Designing a minibinder against an Oscillibacter tyrosine-type recombinase/integrase

The binder covers a surface of helices and loops on its target, a tyrosine-type recombinase/integrase from an uncultured Oscillibacter species. This surface mixes hydrophobic patches with charged side chains and exposed backbone. Every structure and binding outcome described here is a computer prediction, not a laboratory measurement.

Target sequence: RDKQDIDRFLPYLGGYKLTELRPEHFRKLYAELRKQTSQNTGMPLSEYTVEGVHACLCGILSDAMEGGFLNHNPAWRTYKYSGKRKEKLVADEETVQKIIAALENESIKYETYYKLIIATGMRRGECCGLKWSDIDYERKSIHIQRNVVKITGEDIIVKDTKTAAGDRYVYFSPEMESLLKEYYRECVWQADAYEDRQLTADDFVFRKHDSQDPMTPSTFTWRFKLILKKNGLPEKLNVHSLRHSNASLLIANGADVATVAGLLGHSQPSTTLDIYTHAFDKNKKAASEALQRGLDI

Starting binder, 86 residues: EITLKEYIINELENSLFYLDFFIKYKEYFEKNGASMSYEEFFKSQGLSDSDAKDFAENVELFYNYIGDEFFEEFDKYSELLERVKQ

The two are predicted to dock like this:
């Protein structure tokens, strides 16, 4: 399925720089696809096929956003759903709790990384770019201001965030604080024992073994797949699913749209609003009341 | 900075790079047993000291939990990479 979907969009969109993609490019693609005839049936391509291409593009561009290549998903909301919608792959609260329990069996580096994403909603590359100087234990805050990008065959790229939405603060609980302090002590010990140096505030929180280089985002992507498999958890989940679960849980606990957008670094409020409305579908009365209070309407 | 096509190629190549080292270790182990540590093996295949340690940390999880699906994923990514590069 993914192979067929890529074949359909790559001739039209593949040549655009990721940052040059605009919603009209996707809408034009969908219009062109609707003009085509399936070679298997001789009939026009089904709306289900066009929806599949949109879902594939959304997934790829969300992964690019999480990897630090994009600040937003330009394909989001470019497709009008026509009544039948597939269930989105979102980790519900029960599944998130199982993931949290499974993480306690991992090394403290991996436990800390994934729990940070669950707790704060930061992007995969932003978490890889975190330095100890970004953590303020007095305010219980983390300053998100850079991300890590890896391009095959090239050195790791550390990029400052370019937008006000990307440069933001997130906050952590006493439980997360305890874990960060425990991990910090491990990092201090490892720098002394294996690198014969003192850990400094300018060091990355998540470093390669015996190195000052940050971990690459793909290492955490692959480790997450292994953790899910080891624990019999849904293998279709990914690190992006953890971010989506954070947004959904914030909304379920009464966070307003602007607060969620600020915490997740969404540069377009419509991105956050879509999550907000979907998270409350099951409990429309409570969701509507929370939204109206958050927006003062 | 990169195109959508280049991004897809990059992600596929990163996945294949990761999978290739685990396949090489499985083939080595089947022929030679555990005559080298995981880290020594990955260094012998060209990984830096730090990358070899990172890969060695993950190899036990690979053997314990992935099995033959690993080769299926490798074949899937290899085929998709060929199509995208065309």

All mutations are in the binder. Each mutant is built on the current lead, the best design so far, and compared with it.

1. Quick check on asparagine 58 to leucine: predicted gain, loss, or wash? Result: Gain. In the binder's third helix, Asn58 hydrogen-bonds to target Arg223. Leucine gives up that bond and rests against both Arg223 and Leu226, while binder Tyr18 picks up contacts with target Ser218 and Thr219. A nonpolar side chain probably suits the neighbouring leucine and the arginine's hydrocarbon stem. This mutant becomes the current lead.

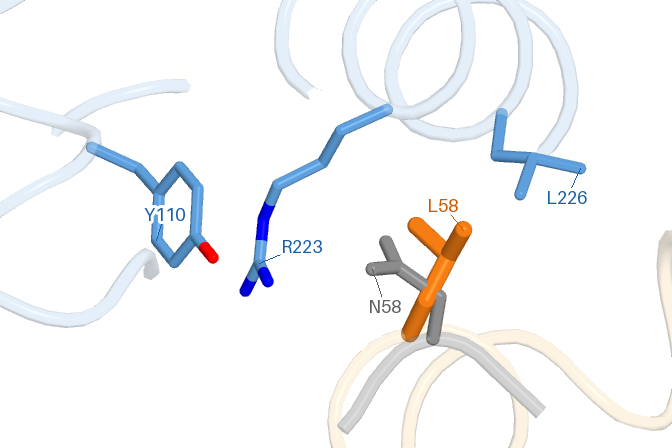
Asparagine 58 to leucine beside target Tyr110, Arg223 and Leu226, with the old side chain gray, the new one orange and target residues blue. In every panel, a dashed line is a polar contact in that particular model; the discussion ignores those that don't recur across predictions.

2. Is the phenylalanine 62 to alanine mutant predicted to bind more strongly or more weakly than the current lead? Result: Neither; it binds about equally. Phe62, in the third helix, lies against target Arg223, Leu226, Ile227 and Lys230, whereas alanine reaches only Leu226. Binder Leu58 and Leu61 make new contacts nearby, which may compensate. Phe62 stays.

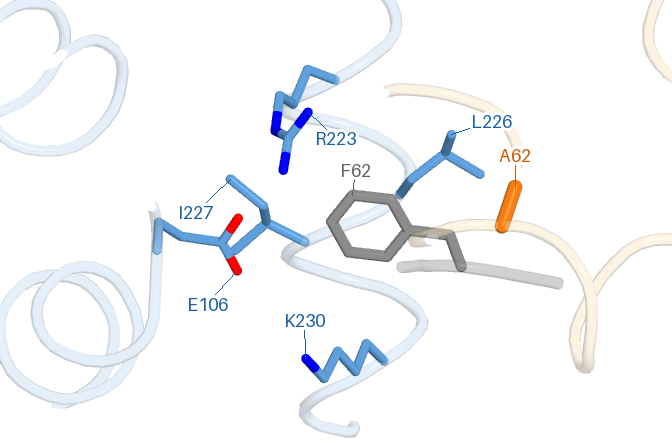
Phenylalanine 62 to alanine, with target Arg223, Leu226, Ile227 and Lys230.

3. Do tyrosine 77 to lysine and arginine 83 to lysine together strengthen or weaken the modelled complex? Result: They strengthen it. Both sit in the fourth helix. Lys83 keeps the salt bridge to target Asp7 and avoids the arginine's close approach to positively charged target Lys3. Tyr77 has no stable contact in the current lead, and Lys77 merely comes near a like charge, target Arg1. This mutant alone cannot show which mutation helps. Both are carried forward.

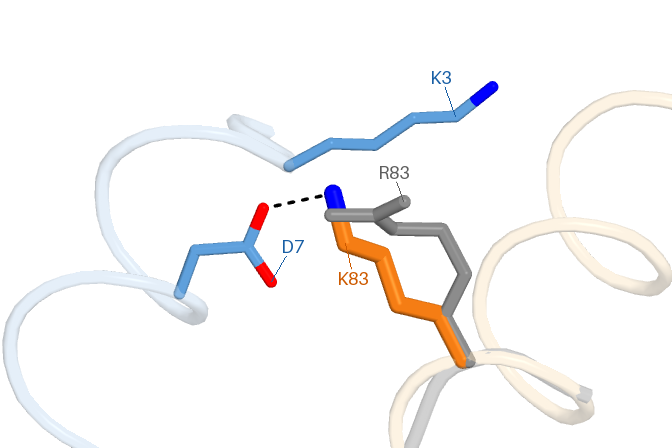
Arginine 83 to lysine, with target Lys3 and Asp7.

4. Phenylalanine 21 to glutamine: is the prediction a gain, a loss, or a wash? Result: A gain. Neither side chain at this first-helix position makes lasting contact with the target. Elsewhere, binder Glu69 is no longer close to the like charge of target Glu235, but the contacts offer no clear explanation. Gln21 joins the current lead.

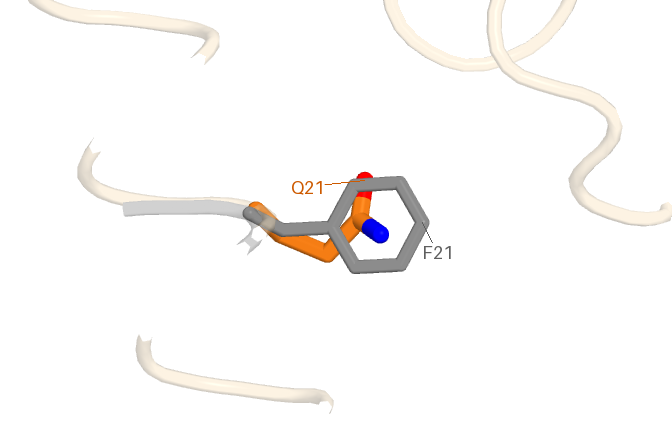
Phenylalanine 21 to glutamine, with no target residue near enough to draw.

5. Which better describes the glutamate 69 to aspartate mutant: a stronger predicted binder, or a weaker one? Result: Neither; it is roughly equivalent. Both acids form a salt bridge from the fourth helix to target Lys229, although aspartate also sits near target Glu235. Either length seems to serve. The current lead keeps Glu69.

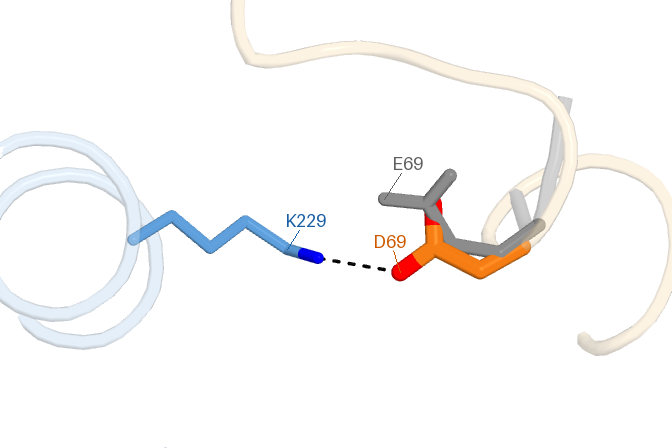
Glutamate 69 to aspartate, with target Lys229.

6. Does pairing threonine 3 to serine with glutamate 69 to aspartate strengthen or weaken the predicted complex? Result: It does neither. In the binder's opening loop, serine retains threonine's hydrogen bond to the backbone of target Gly14 but loses its packing against Gly15, Tyr16 and Lys17. Asp69 again pairs with target Lys229. Threonine's methyl group appears dispensable. Neither mutation is kept.

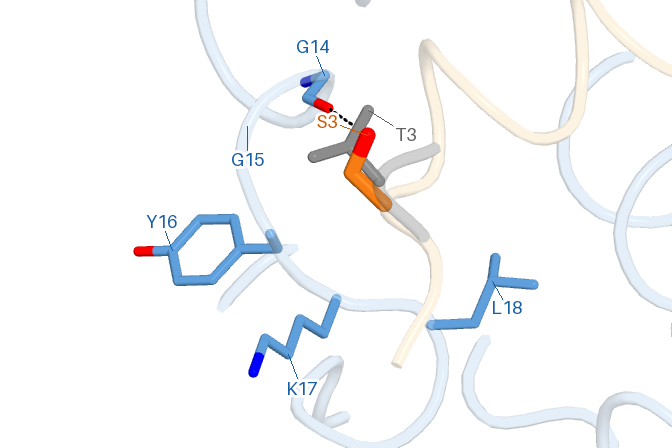
Threonine 3 to serine, with the target stretch from Gly14 to Leu18.

7. Quick check on serine 15 to alanine: computed gain, loss, or wash? Result: Wash. Both small side chains only graze target Trp222 from the first helix, so the hydroxyl probably contributes little. The current lead is unchanged.

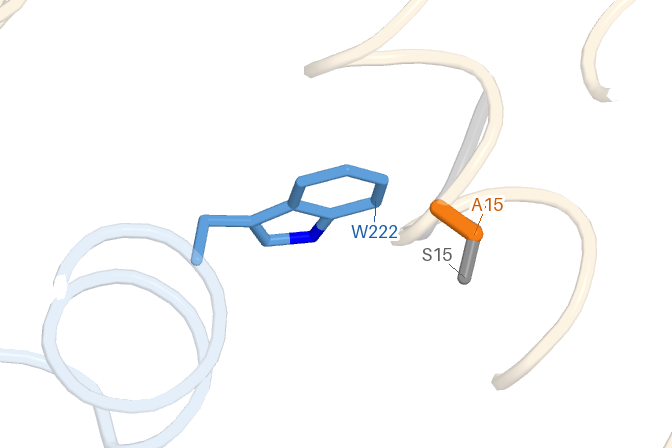
Serine 15 to alanine, with target Trp222.

8. Is the phenylalanine 62 to tryptophan mutant expected to be a stronger binder or a weaker one? Result: A weaker one. Of phenylalanine's target partners, tryptophan keeps only Leu226, and binder Phe70 loses touch with target Leu226 and Lys229. Alanine gives up the same direct contacts with no clear cost, so the likelier problem is a bulky ring disturbing nearby packing. Phe62 remains.

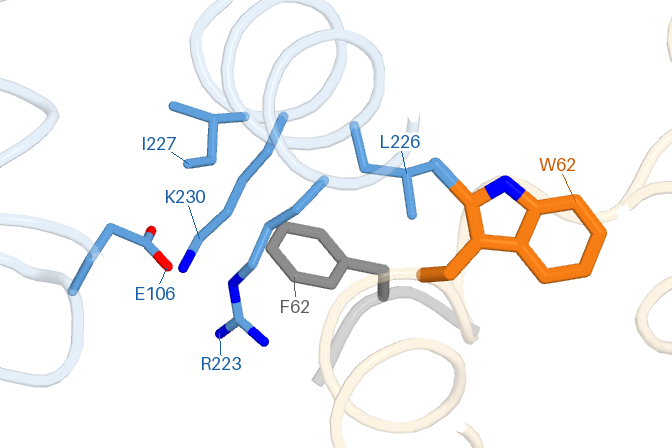
Phenylalanine 62 to tryptophan, with target Arg223, Leu226, Ile227 and Lys230.

9. Does aspartate 54 to histidine strengthen or weaken the modelled complex? Result: It weakens it greatly. Asp54, in the third helix, nestles against target His209 and hydrogen-bonds to its backbone. Histidine loses both interactions and leans on target Thr219 instead. Binder Tyr18 also loses its bond to the Thr219 backbone, and Leu58 parts from target Leu226. The small carboxylate seems to secure this target loop in a way the ring cannot. Asp54 is retained.

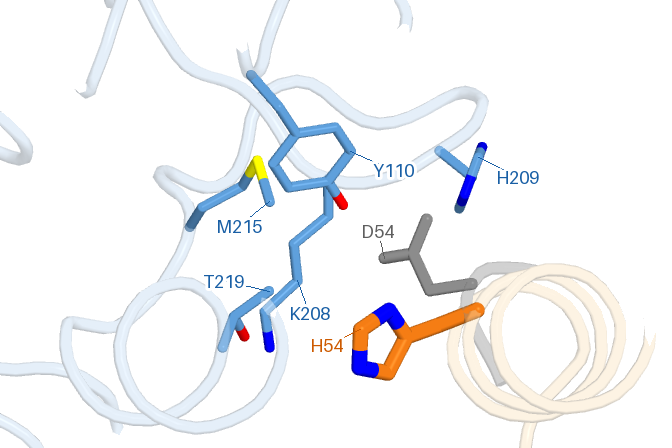
Aspartate 54 to histidine, with target Lys208, His209 and Thr219.

10. Leucine 19 to tyrosine: predicted gain, loss, or wash? Result: A large loss. Both side chains meet target Trp222 from the first helix. With tyrosine, however, binder Leu58 loses target Leu226, and Phe62 shifts from target Arg223 and Ile227 toward Trp222. The larger ring probably unsettles the surrounding hydrophobic cluster. Leu19 stays.

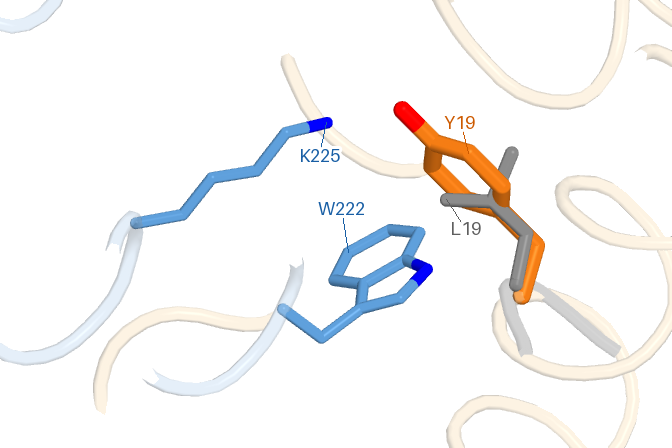
Leucine 19 to tyrosine, with target Trp222 and Lys225.

11. Which better describes the methionine 36 to isoleucine mutant: stronger or weaker in predicted binding? Result: Neither; it roughly matches the current lead. This loop position has no consistent target contact with either side chain, which may be why the exchange matters so little. It is not carried forward.

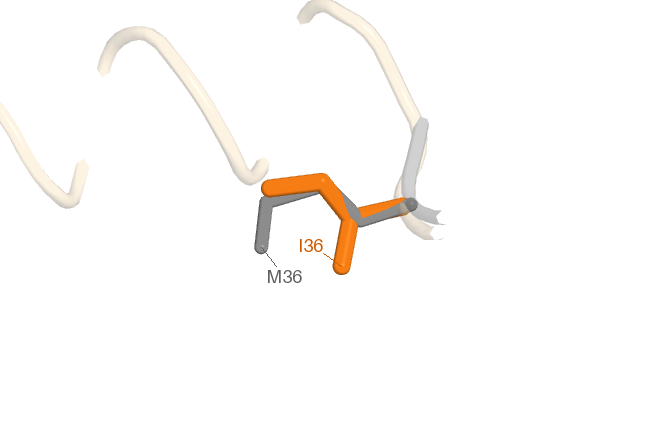
Methionine 36 to isoleucine, with no target residue close enough to show.

12. Does leucine 19 to asparagine strengthen or weaken the computed complex? Result: It weakens it sharply. The polar asparagine hardly reaches target Trp222, on which leucine sits. Binder Phe62 also loses target Ile227, and Phe70 loses target Leu226 and Lys229. Taken with the tyrosine mutant, this suggests that the site needs both leucine's size and its nonpolar character. The current lead stands.

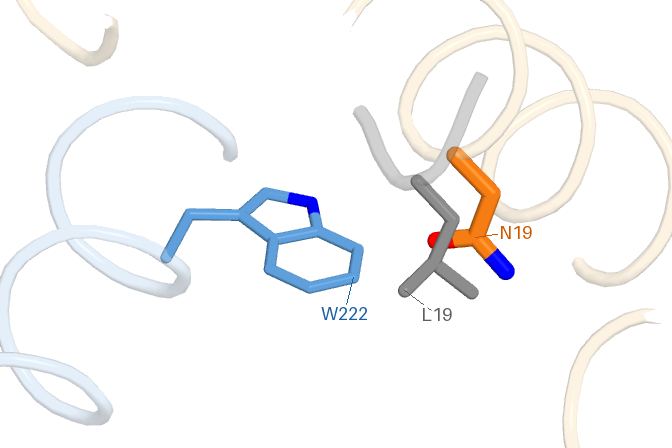
Leucine 19 to asparagine, with target Trp222.

13. Quick check on glutamate 1 to aspartate: expected gain, loss, or wash? Result: Wash. At the tip of the binder chain, Glu1 only brushes target Lys17 and Thr19. Asp1 hydrogen-bonds to Lys17 through its backbone, while binder Glu73 loses a salt bridge to target Lys225. The changes may offset each other, or both may be minor. Glu1 is kept.

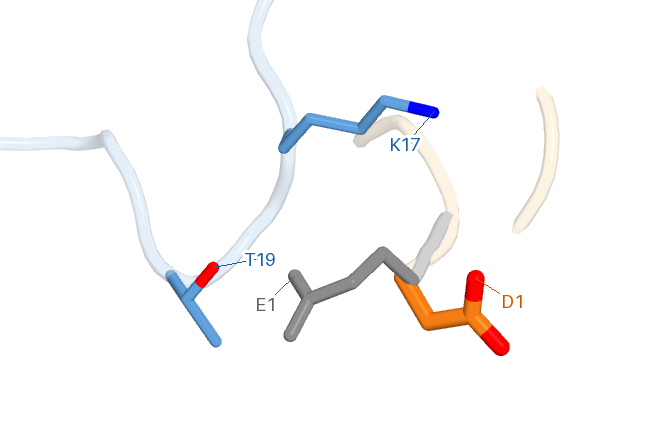
Glutamate 1 to aspartate, with target Lys17 and Thr19.

14. Is the lysine 83 to arginine mutant a stronger predicted binder or a weaker one? Result: Neither; it binds about equally. The restored arginine keeps the salt bridge to target Asp7 and rests against target Lys3. Either positive side chain seems adequate, hinting that the gain in mutant 3 owes more to the mutation at position 77, though the contacts do not show why. Lys83 stays.

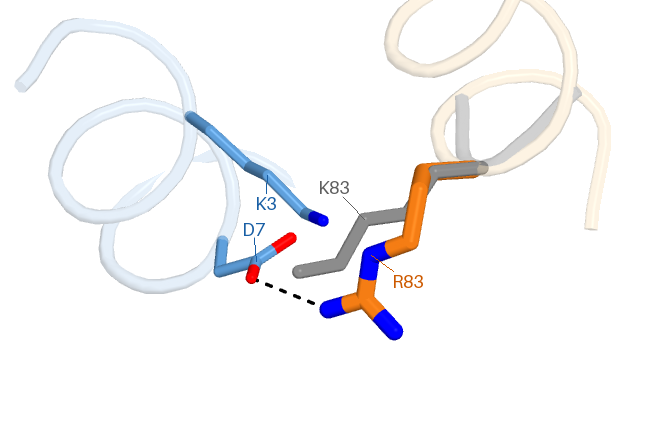
Lysine 83 to arginine, with target Lys3 and Asp7.

15. Do glutamate 11 to valine and glutamate 69 to lysine together strengthen or weaken the predicted complex? Result: They weaken it. In the first helix, position 11 trades a glancing contact with target Arg124 for one with target Asp63. Lys69 loses the salt bridge to target Lys229, and binder Phe70 also leaves that lysine. Charge reversal is a plausible cause, but the two effects cannot be separated. Both mutations are dropped.

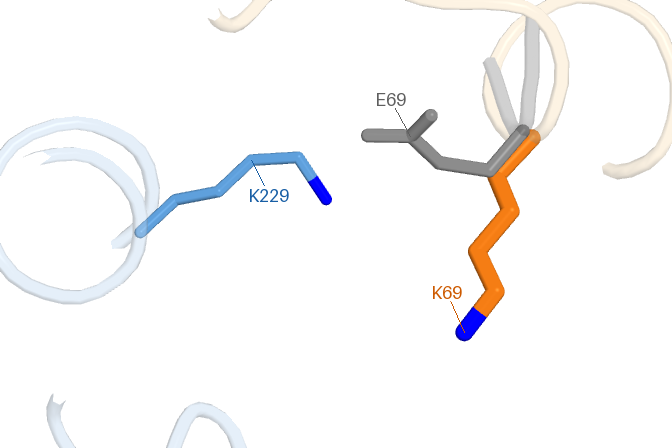
Glutamate 69 to lysine, with target Lys229.

16. Isoleucine 2 to arginine with glutamate 69 to arginine: predicted gain, loss, or wash? Result: A large loss. In the opening loop, Arg2 keeps the backbone bond to target Leu18 but abandons isoleucine's packing on target Leu18 and Phe69 for Ile151. Binder Asn10 loses its bonds to the backbone of target Lys150 and Thr152. Binder Arg69 replaces the salt bridge with a like charge beside target Lys229. Either mutation, or both, could be responsible, and neither is kept.

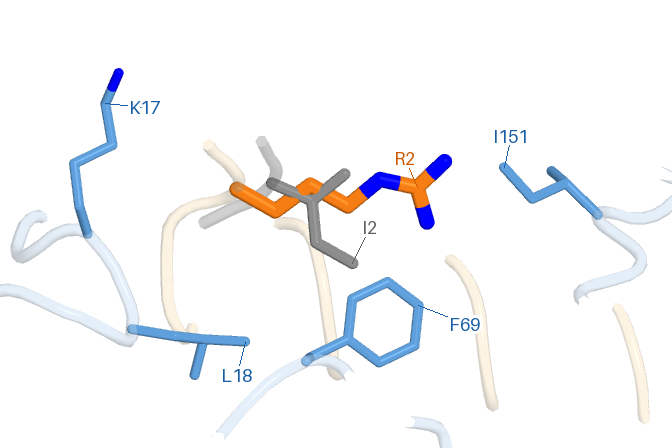
Isoleucine 2 to arginine, with target Lys17, Leu18, Phe69 and Ile151.

The best design overall is mutant 4, which carries phenylalanine 21 to glutamine, asparagine 58 to leucine, tyrosine 77 to lysine and arginine 83 to lysine. It is predicted to bind far better than the starting design, with a confidently modelled interface.

Final binder: EITLKEYIINELENSLFYLDQFIKYKEYFEKNGASMSYEEFFKSQGLSDSDAKDFAELVELFYNYIGDEFFEEFDKKSELLEKVKQ

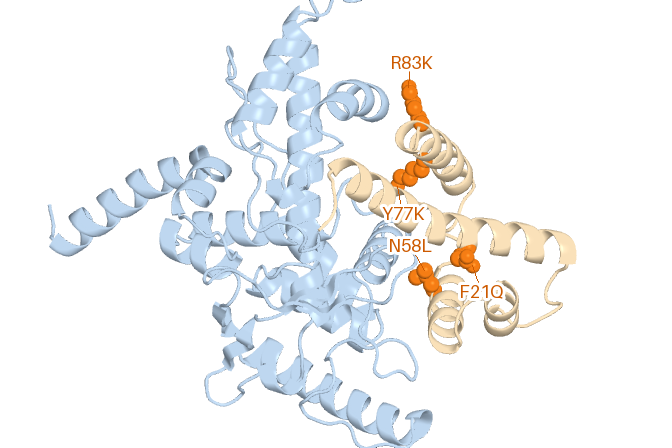
The whole final complex, with the target pale blue, the binder pale orange and side chains that differ from the start as orange spheres.

What does this target want from a binder? The predictions favor well-fitted nonpolar side chains along the target helix bearing Trp222, Arg223 and Leu226: leucine at binder positions 19 and 58, supported by Tyr18, Phe22, Phe62 and Phe70. They also favor aspartate at position 54, bonded to the backbone of target His209.

At a second hydrophobic patch, binder Ile2, Leu4, Tyr7 and Ile8 cover target Phe9, Leu18, Ile60 and Phe69, while binder Asn10 bonds to the target loop around Thr152. None of these is mutated alone, so their individual importance is untested. Among charged positions, the predictions accept either acid at 69, facing target Lys229, and lysine or arginine at 83, facing target Asp7.

The predictions argue against tyrosine or asparagine at binder position 19, histidine at 54 and tryptophan at 62. With less certainty, because these appear only in double mutants, they also disfavor arginine at 2 and a positive charge at 69.